An aspartate on a strand of the head-tail joining protein marks the site this nanobody addresses: in the starting model, two binder serines hydrogen-bond to it.

Target sequence: MILMAANFKPSDFSRKVELGSPQSHKTGAGINITSFVPAYSLHFKQQKRTLTQQYTLVGTRLDNSITVIVRHDVRNASQQQARIDGIVYDISDISPDDSNDAIRYDYLTLVKTTKGA

Starting nanobody: EVQLVESGGGLVQPGGSLTLSCAASGSDILILNAAWYRQAPGKKRELVAGISLSGVTYYMDSVKGRFTISRDNAKNSVYLQMNSLRAEDTAVYYCTALIEDLRTGEVSRYWGQGTLVTVSS

A model of the two together, with the target as the first chain:
Amino acid sequence: MILMAANFKPSDFSRKVELGSPQSHKTGAGINITSFVPAYSLHFKQQKRTLTQQYTLVGTRLDNSITVIVRHDVRNASQQQARIDGIVYDISDISPDDSNDAIRYDYLTLVKTTKGA
Amino acid sequence: EVQLVESGGGLVQPGGSLTLSCAASGSDILILNAAWYRQAPGKKRELVAGISLSGVTYYMDSVKGRFTISRDNAKNSVYLQMNSLRAEDTAVYYCTALIEDLRTGEVSRYWGQGTLVTVSS
Repeated sequence: MILMAANFKPSDFSRKVELGSPQSHKTGAGINITSFVPAYSLHFKQQKRTLTQQYTLVGTRLDNSITVIVRHDVRNASQQQARIDGIVYDISDISPDDSNDAIRYDYLTLVKTTKGA
Repeated sequence: EVQLVESGGGLVQPGGSLTLSCAASGSDILILNAAWYRQAPGKKRELVAGISLSGVTYYMDSVKGRFTISRDNAKNSVYLQMNSLRAEDTAVYYCTALIEDLRTGEVSRYWGQGTLVTVSS
């Protein structure tokens, strides 16, 4: 029994996600600001999930959680945040595709948090 | 109320070892991801190591092979084992984590207050 990695068409990856990390710095007024610092962008496909699949992954309701699929990139594991259409998410998990397929994908779980500043 | 509490910092000679711990206080919580940052005086805060919910790890190049990040979900804790310490590792180390409240499903990012590691002969 073989479960193969999903095959996606290039046209499925029409939107862009910026990957990066948080960085703190002080303003001229001395106030600490934490902001998203992008490192690079990738095209992504948003994976649709049923409510049952969402429950199984976390055991609770994570209304602000989405999964995005990107081409495999060794840099992806080091990123802490992602920005899509101006909205910053934190990356809670990465599931790299370790298959022998010629085209490999990483699955990133993005969560919106209550703390932005 | 959830808090992250770091411990394990201290003074150590070059070549020595320390284990940093980061414990999330609270009941019915789950650490989704976690990371250690460090900040030396006059320097920007930099990512040292990270671990995802499923256990995928990252290390900055200068610590790779010397530092190991790990987690214990039953204890709501994350650890950084630091071996072969060098003077350049001297910094305040901060843990950060995304934490889910299992009762409500709310997710927030927390930062610890930091623990000082000094590597000096």

That aspartate is target Asp93. Along the same strand, target Ser92 pairs backbones with binder Leu53, and target Asp90 forms a salt bridge with binder Arg109. Numbering is sequential along each chain rather than by an antibody scheme. All structures and binding effects here are computed, and none has been tested experimentally. Each candidate mutates the current lead, initially the starting nanobody, and is compared with it.

How are Tyr58Arg and Ser108Ile predicted to affect complex formation?

Result: It is predicted to be strongly disfavoured. In the lead, Tyr58 in CDR2 rests against target Ser78, and Ser108 in CDR3 hydrogen-bonds to target Thr114. The candidate has no reliable bound model, and the effects of the two mutations cannot be separated.

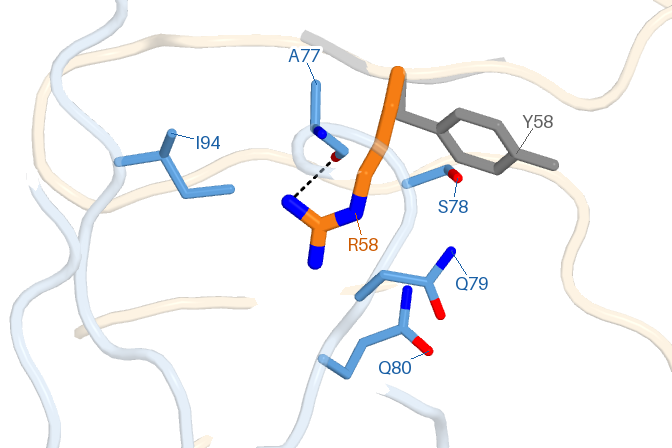
Tyr58Arg beside target Ala77, Ser78 and Ile94, with the old side chain gray, the new one orange and target residues blue. Each close-up shows one of several predicted models, with close polar atoms joined by dashes; some don't hold up in repeat predictions, and the text doesn't count them.

True or false: Asn33Tyr with Glu100Leu would boost predicted affinity?

Result: False; predicted affinity falls sharply, and the binder's placement becomes uncertain. Asn33 in CDR1 normally hydrogen-bonds to the backbone of target Ile91 and touches target Ser92, while Glu100 in CDR3 bonds to target Thr60. More hydrophobic replacements may forfeit either bond.

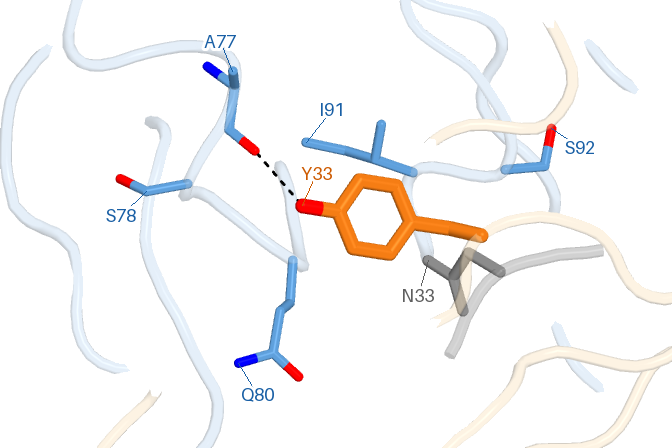
Asn33Tyr near target Gln80, Ile91 and Ser92.

Assume Asn33Glu and Ser108His are introduced. Is binding predicted to drop?

Result: Yes, steeply, with no convincing complex. Glutamate lacks the amide donor that binder Asn33 can offer the backbone of target Ile91, and it adds negative charge near target Asp90. Histidine may also disturb the contact with target Thr114.

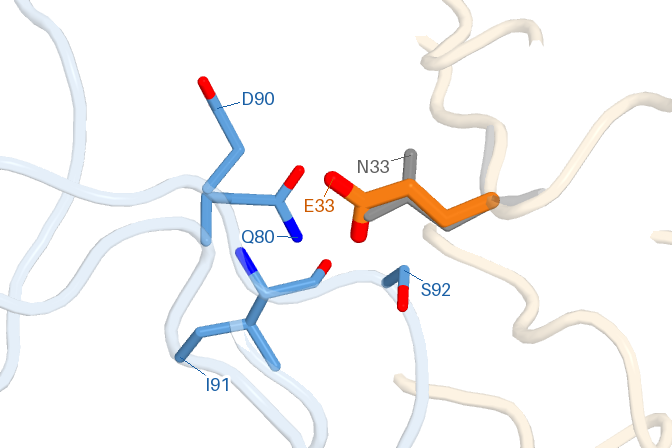
Asn33Glu laid onto the earlier pose, near target Asp90, Ile91 and Ser92.

What do Val107Arg and Arg109Gln do to complex formation?

Result: It is predicted to be heavily disfavoured. In the lead's CDR3, Val107 lies against target Val111 and pairs backbones with target Thr114, while Arg109 meets target Asp90. Neutral glutamine cannot keep that salt bridge, and arginine may fit poorly in valine's place, but no dependable pose shows which matters.

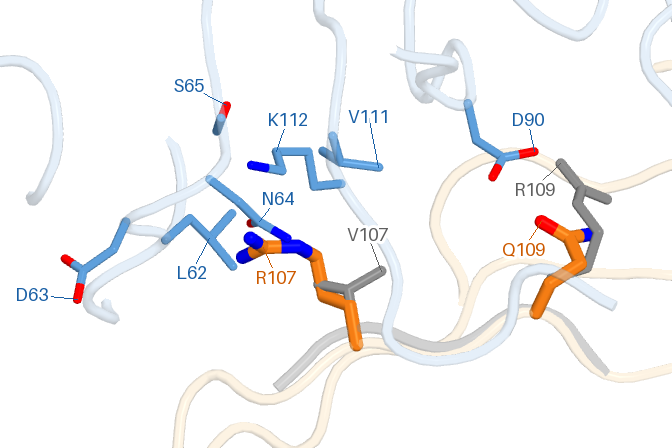
Val107Arg and Arg109Gln laid onto the earlier pose, near target Asp90 and Val111.

True or false: Leu32Asn with Glu100Gln would raise predicted affinity?

Result: True, predicted affinity goes up, and both mutations enter the current lead. Asn32 in CDR1 sits against target Ser92, as leucine does. Gln100 trades glutamate's bond to target Thr60 for packing against target Arg61 and a hydrogen bond to its backbone. An amide can donate to a backbone carbonyl where a carboxylate cannot, a plausible advantage, though either mutation could supply the gain.

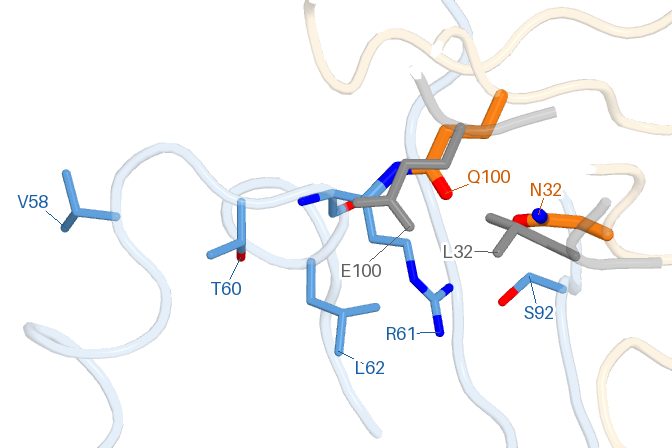
Leu32Asn and Glu100Gln with target Thr60, Arg61 and Ser92.

Suppose Ser54Ala is introduced. Is binding predicted to drop?

Result: Yes, it is predicted to drop. This CDR2 residue keeps its backbone hydrogen bond to target Asp93 but loses the one from its hydroxyl, and binder Val107 loses contact with target Thr113. The hydroxyl appears to be a useful partner for the carboxylate, and the lead keeps its serine.

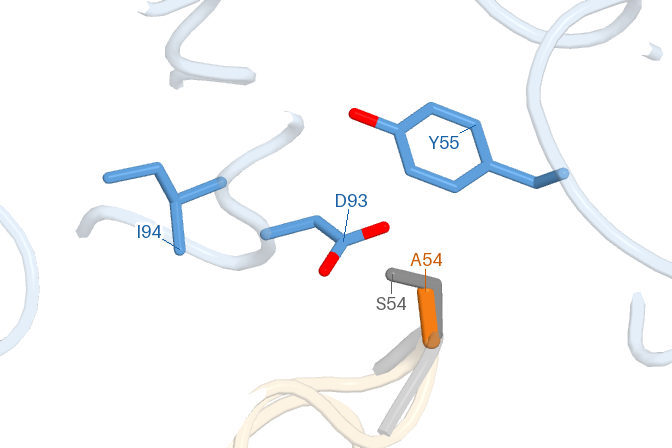
Ser54Ala beside target Tyr55, Asp93 and Ile94.

How does complex formation fare with Leu30Tyr and Ser108Arg?

Result: It is predicted to be much less favourable, and no clear binding mode emerges. Leu30 in CDR1 only grazes target Arg61, and binder Ser108 bonds to target Thr114. Both replacements add bulk, and arginine brings positive charge near target Lys115, so crowding or repulsion could be involved.

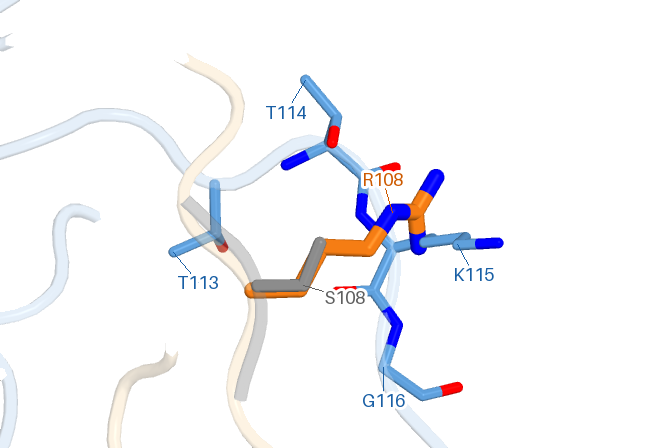
Ser108Arg laid onto the earlier pose, beside target Thr114 and Lys115.

True or false: Asn33Val with Leu98Gln would improve predicted affinity?

Result: False; predicted affinity is far lower, without a trustworthy pose. Valine cannot reproduce the side-chain bond from binder Asn33 to target Ile91. Glutamine puts a polar group where Leu98 in CDR3 nestles against target Asp90 and Ser92. Either change could be costly.

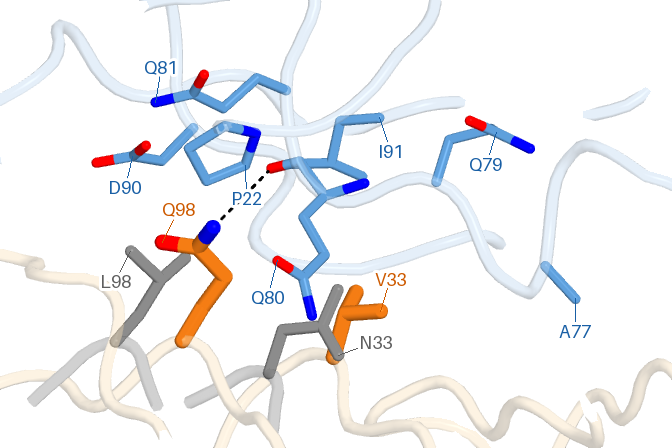
Asn33Val and Leu98Gln near target Gln80, Asp90 and Ile91.

Assume Ser52Asn and Tyr110Val are made. Is binding expected to weaken?

Result: Yes, greatly, and the modelled complex is unreliable. Ser52 in CDR2 sits against target Asp93 and hydrogen-bonds to it, while Tyr110 in CDR3 leans on target Ala117. Asparagine may be too long for the first contact, or valine too short for the second.

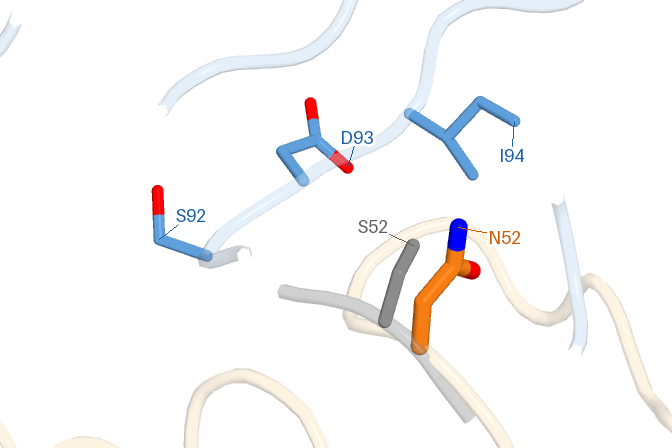
Ser52Asn beside target Ser92, Asp93 and Ile94.

What is the predicted effect of Arg109Lys on complex formation?

Result: It is predicted to be strongly disfavoured. Binder Arg109 lies against target Pro22 as well as bridging to target Asp90, and with lysine the binder finds no settled position. Charge alone therefore seems insufficient: arginine's reach and flat guanidinium group, with several hydrogen-bond donors, probably matter too.

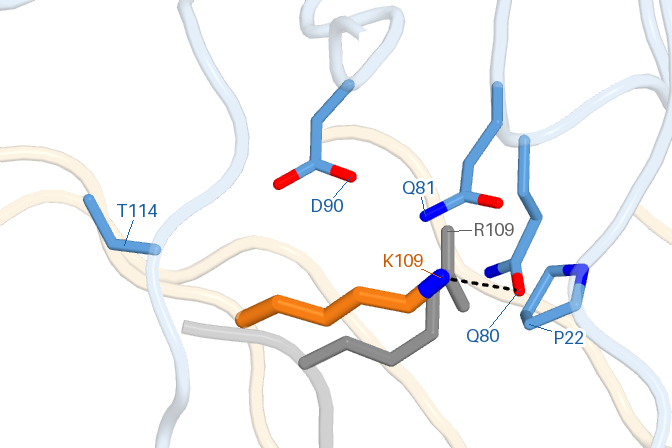
Arg109Lys with target Pro22, Gln80 and Asp90.

True or false: Leu98Trp with Arg109His would boost predicted affinity?

Result: False; predicted affinity plunges, leaving no credible pose. Both original residues contact target Asp90. Tryptophan may crowd that spot, while the shorter, mostly neutral histidine is unlikely to preserve the salt bridge.

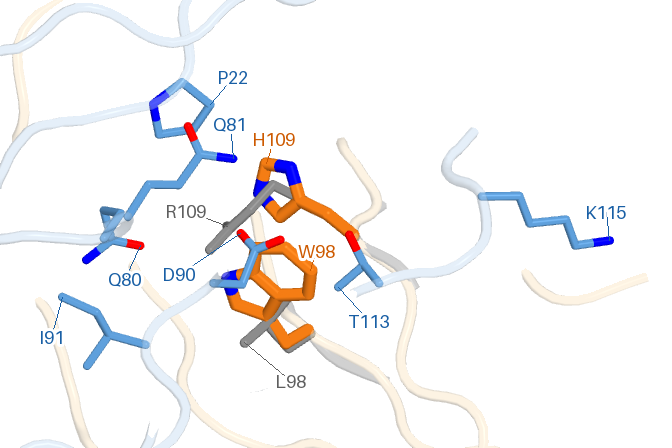
Leu98Trp and Arg109His laid onto the earlier pose, near target Pro22 and Asp90.

If Glu106Thr and Arg109Tyr are introduced, is binding predicted to drop?

Result: Yes, by a wide margin, and the new contacts cannot be placed. Glu106 in CDR3 normally rests on target Thr114. Tyrosine removes the charge facing target Asp90, which fits the other losses at binder position 109, though threonine may contribute.

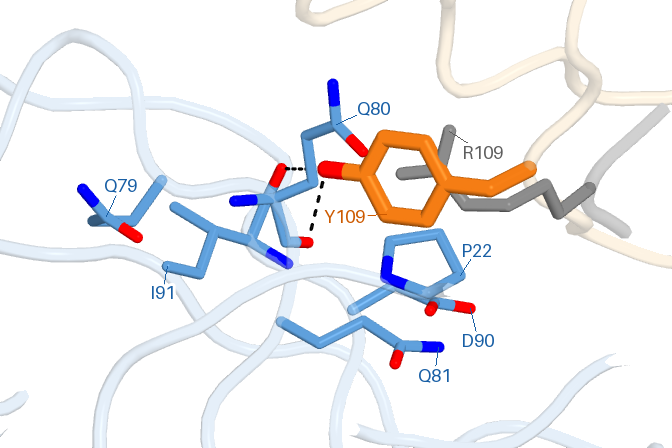
Arg109Tyr near target Pro22, Gln80 and Asp90.

How do Ser52Gly and Ser108Phe affect complex formation?

Result: It is predicted to be disfavoured, so the lead stands. Binder Gly52 loses the hydrogen bond to target Asp93 and only brushes that residue and target Ser92. Binder Phe108 replaces a hydrogen bond with packing against target Thr114 and Lys115. The missing hydroxyl at position 52 is a reasonable suspect, but it is not isolated here.

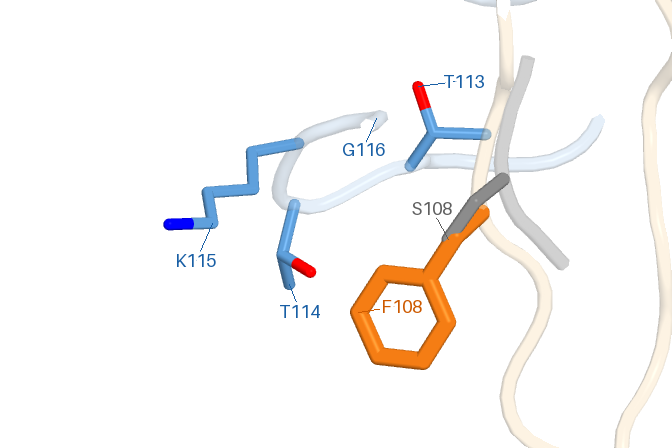
Ser108Phe beside target Thr114 and Lys115.

True or false: Ser108Ala would increase predicted affinity?

Result: True, predicted affinity rises, and Ala108 joins the current lead. Alanine gives up the hydrogen bond to target Thr114 and makes only glancing contact with target Thr113 through Gly116. Elsewhere, binder framework residue Tyr37 gains a hydrogen bond to target Gln80, and binder Trp111 pairs backbones with target Ala117. The local contacts do not explain the gain; perhaps the smaller side chain lets the binder settle differently. Losing the serine's bond is thus unlikely, by itself, to explain the earlier setbacks involving this position.

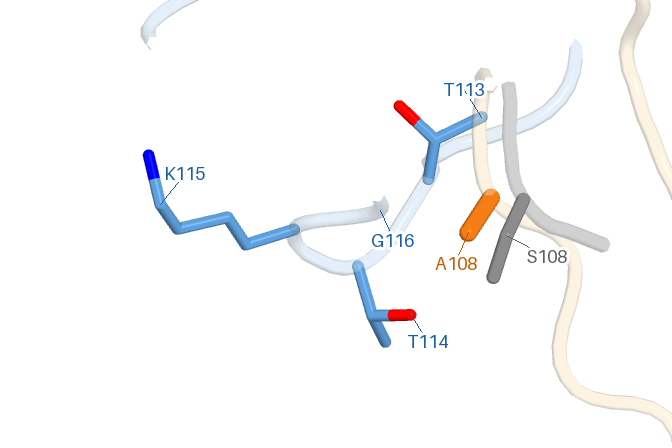
Ser108Ala beside target Thr113, Thr114, Lys115 and Gly116.

Assume Leu53Lys and Leu102Trp are introduced. Is binding predicted to fall?

Result: Yes, it is predicted to fall, and neither is kept. Lys53 in CDR2 retains the backbone pairing with target Ser92 and the contact with target Asp93. Trp102 in CDR3 loses leucine's packing against target Arg61 and finds no lasting partner. Binder Tyr37 also loses its bond to target Gln80, and binder Arg109 its contact with target Pro22, suggesting a wider shift that either mutation could cause.

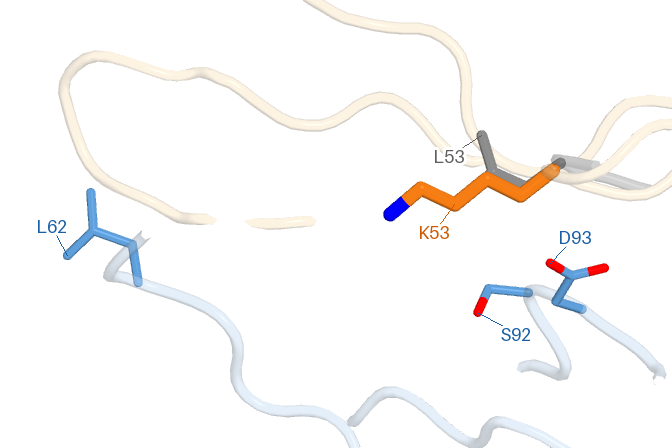
Leu53Lys near target Leu62, Ser92 and Asp93.

What does Ala34Tyr do to complex formation?

Result: It is predicted to be severely disfavoured, with no well-defined complex. Ala34 in CDR1 has no persistent target contact, so contacts offer no explanation. This position usually points into a nanobody's core, where a large ring could distort the loop.

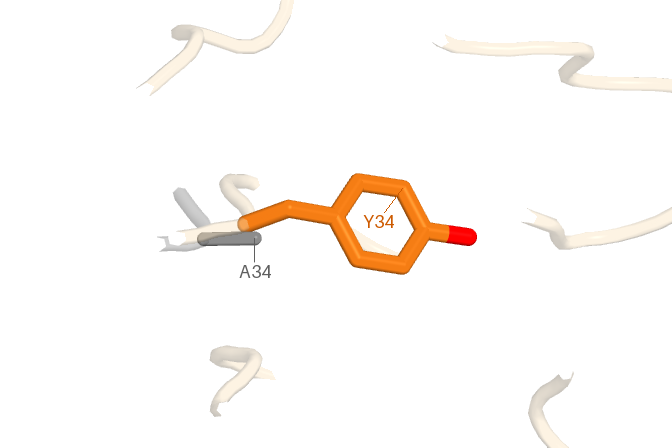
Ala34Tyr, with no target residue close enough to be drawn.

True or false: Ala34Gly with Ala35Ser would boost predicted affinity?

Result: True, predicted affinity goes up, and both CDR1 mutations pass into the current lead. Gly34 still has no regular target partner, but Ser35 turns alanine's faint contact with target Gln80 into a hydrogen bond. Binder Leu53 gains packing against target Val58 and Thr60, and binder Gln100 gains a bond to that threonine, while binder Asn33 stops leaning on target Ser92. A hydroxyl suits glutamine's amide, and glycine may let the loop adjust, so the credit belongs to the pair.

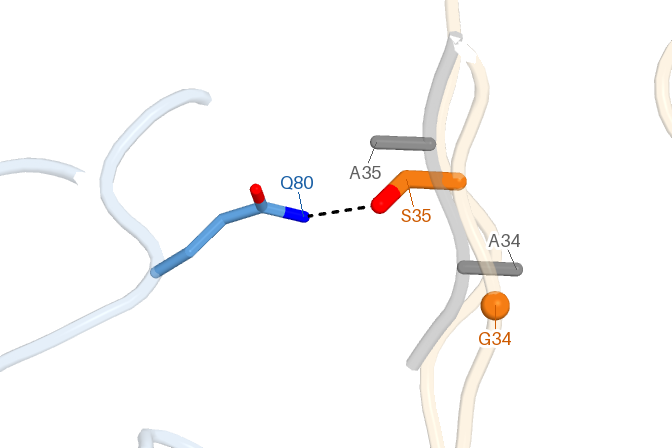
Ala34Gly and Ala35Ser with target Gln80.

Suppose Leu98Tyr is made. Is binding expected to drop?

Result: Yes, sharply. Binder Leu98 fits against target Asp90, whereas tyrosine yields no reliable arrangement. Together with the paired glutamine and tryptophan mutations, this suggests that the position favours a nonpolar side chain of moderate size.

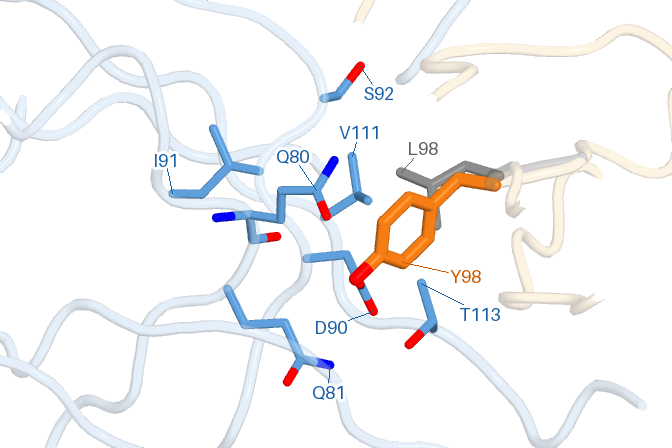
Leu98Tyr laid onto the earlier pose, near target Asp90, Ile91 and Ser92.

How are Ser52Ala and Tyr58Glu predicted to affect complex formation?

Result: It is predicted to be strongly disfavoured, and the bound geometry is uncertain. Alanine removes the hydroxyl that bonds to target Asp93, while glutamate replaces a ring lying across target Ala77 and Ser78 with a charged group. Either loss could account for the outcome.

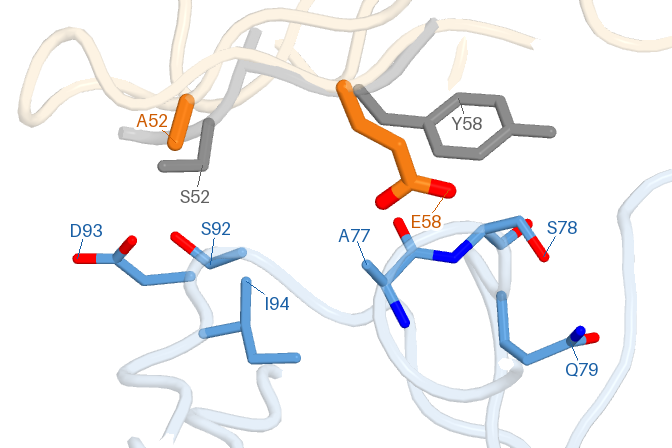
Ser52Ala and Tyr58Glu laid onto the earlier pose, near target Ala77, Ser78 and Asp93.

The best design overall carries Leu32Asn, Ala34Gly, Ala35Ser, Glu100Gln and Ser108Ala. It is predicted to bind far better than the starting nanobody, and its interface is modelled with confidence.

Final sequence: EVQLVESGGGLVQPGGSLTLSCAASGSDILINNGSWYRQAPGKKRELVAGISLSGVTYYMDSVKGRFTISRDNAKNSVYLQMNSLRAEDTAVYYCTALIQDLRTGEVARYWGQGTLVTVSS

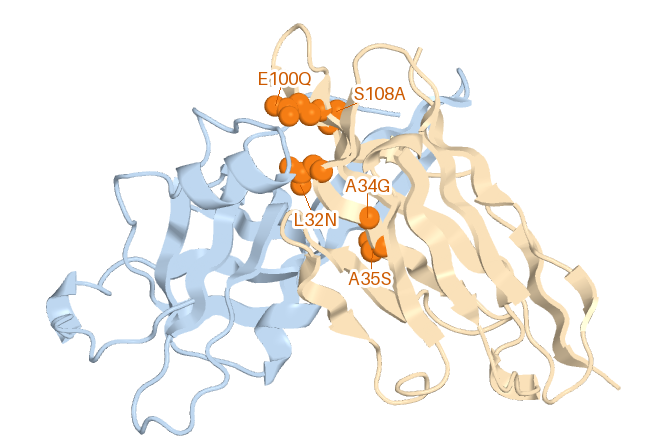
The whole final complex, with the target pale blue, the binder pale orange and side chains that differ from the start as orange spheres.

What does this target want from a binder? The predictions favour close chemical matching along the target strand from Asp90 to Ile94. Target Asp90 is best served by binder Arg109, with the moderately sized, nonpolar Leu98 alongside. Target Asp93 favours small hydroxyl donors, shown directly for binder Ser54 and suggested by paired mutations for Ser52. Between them, binder Leu53 pairs backbones with target Ser92, while the amides of binder Asn32 and Asn33 bond to target Ser92 and the Ile91 backbone, respectively.

Around that strand, the favoured binder offers Ser35 and Tyr37 as hydrogen-bond partners for target Gln80, the neutral Gln100 for target Thr60 and Arg61, and the Tyr58 ring for target Ala77 and Ser78. Binder Val107, Arg109 and Trp111 hold the target's tail through backbone bonds, with a small alanine at binder position 108.

The predictions argue against replacing binder Arg109, even with lysine, removing the Ser54 hydroxyl, or placing a large aromatic at binder position 34 or 98. Changing binder Asn33, Ser52 or Tyr58 also looks risky, although that evidence comes only from paired mutations.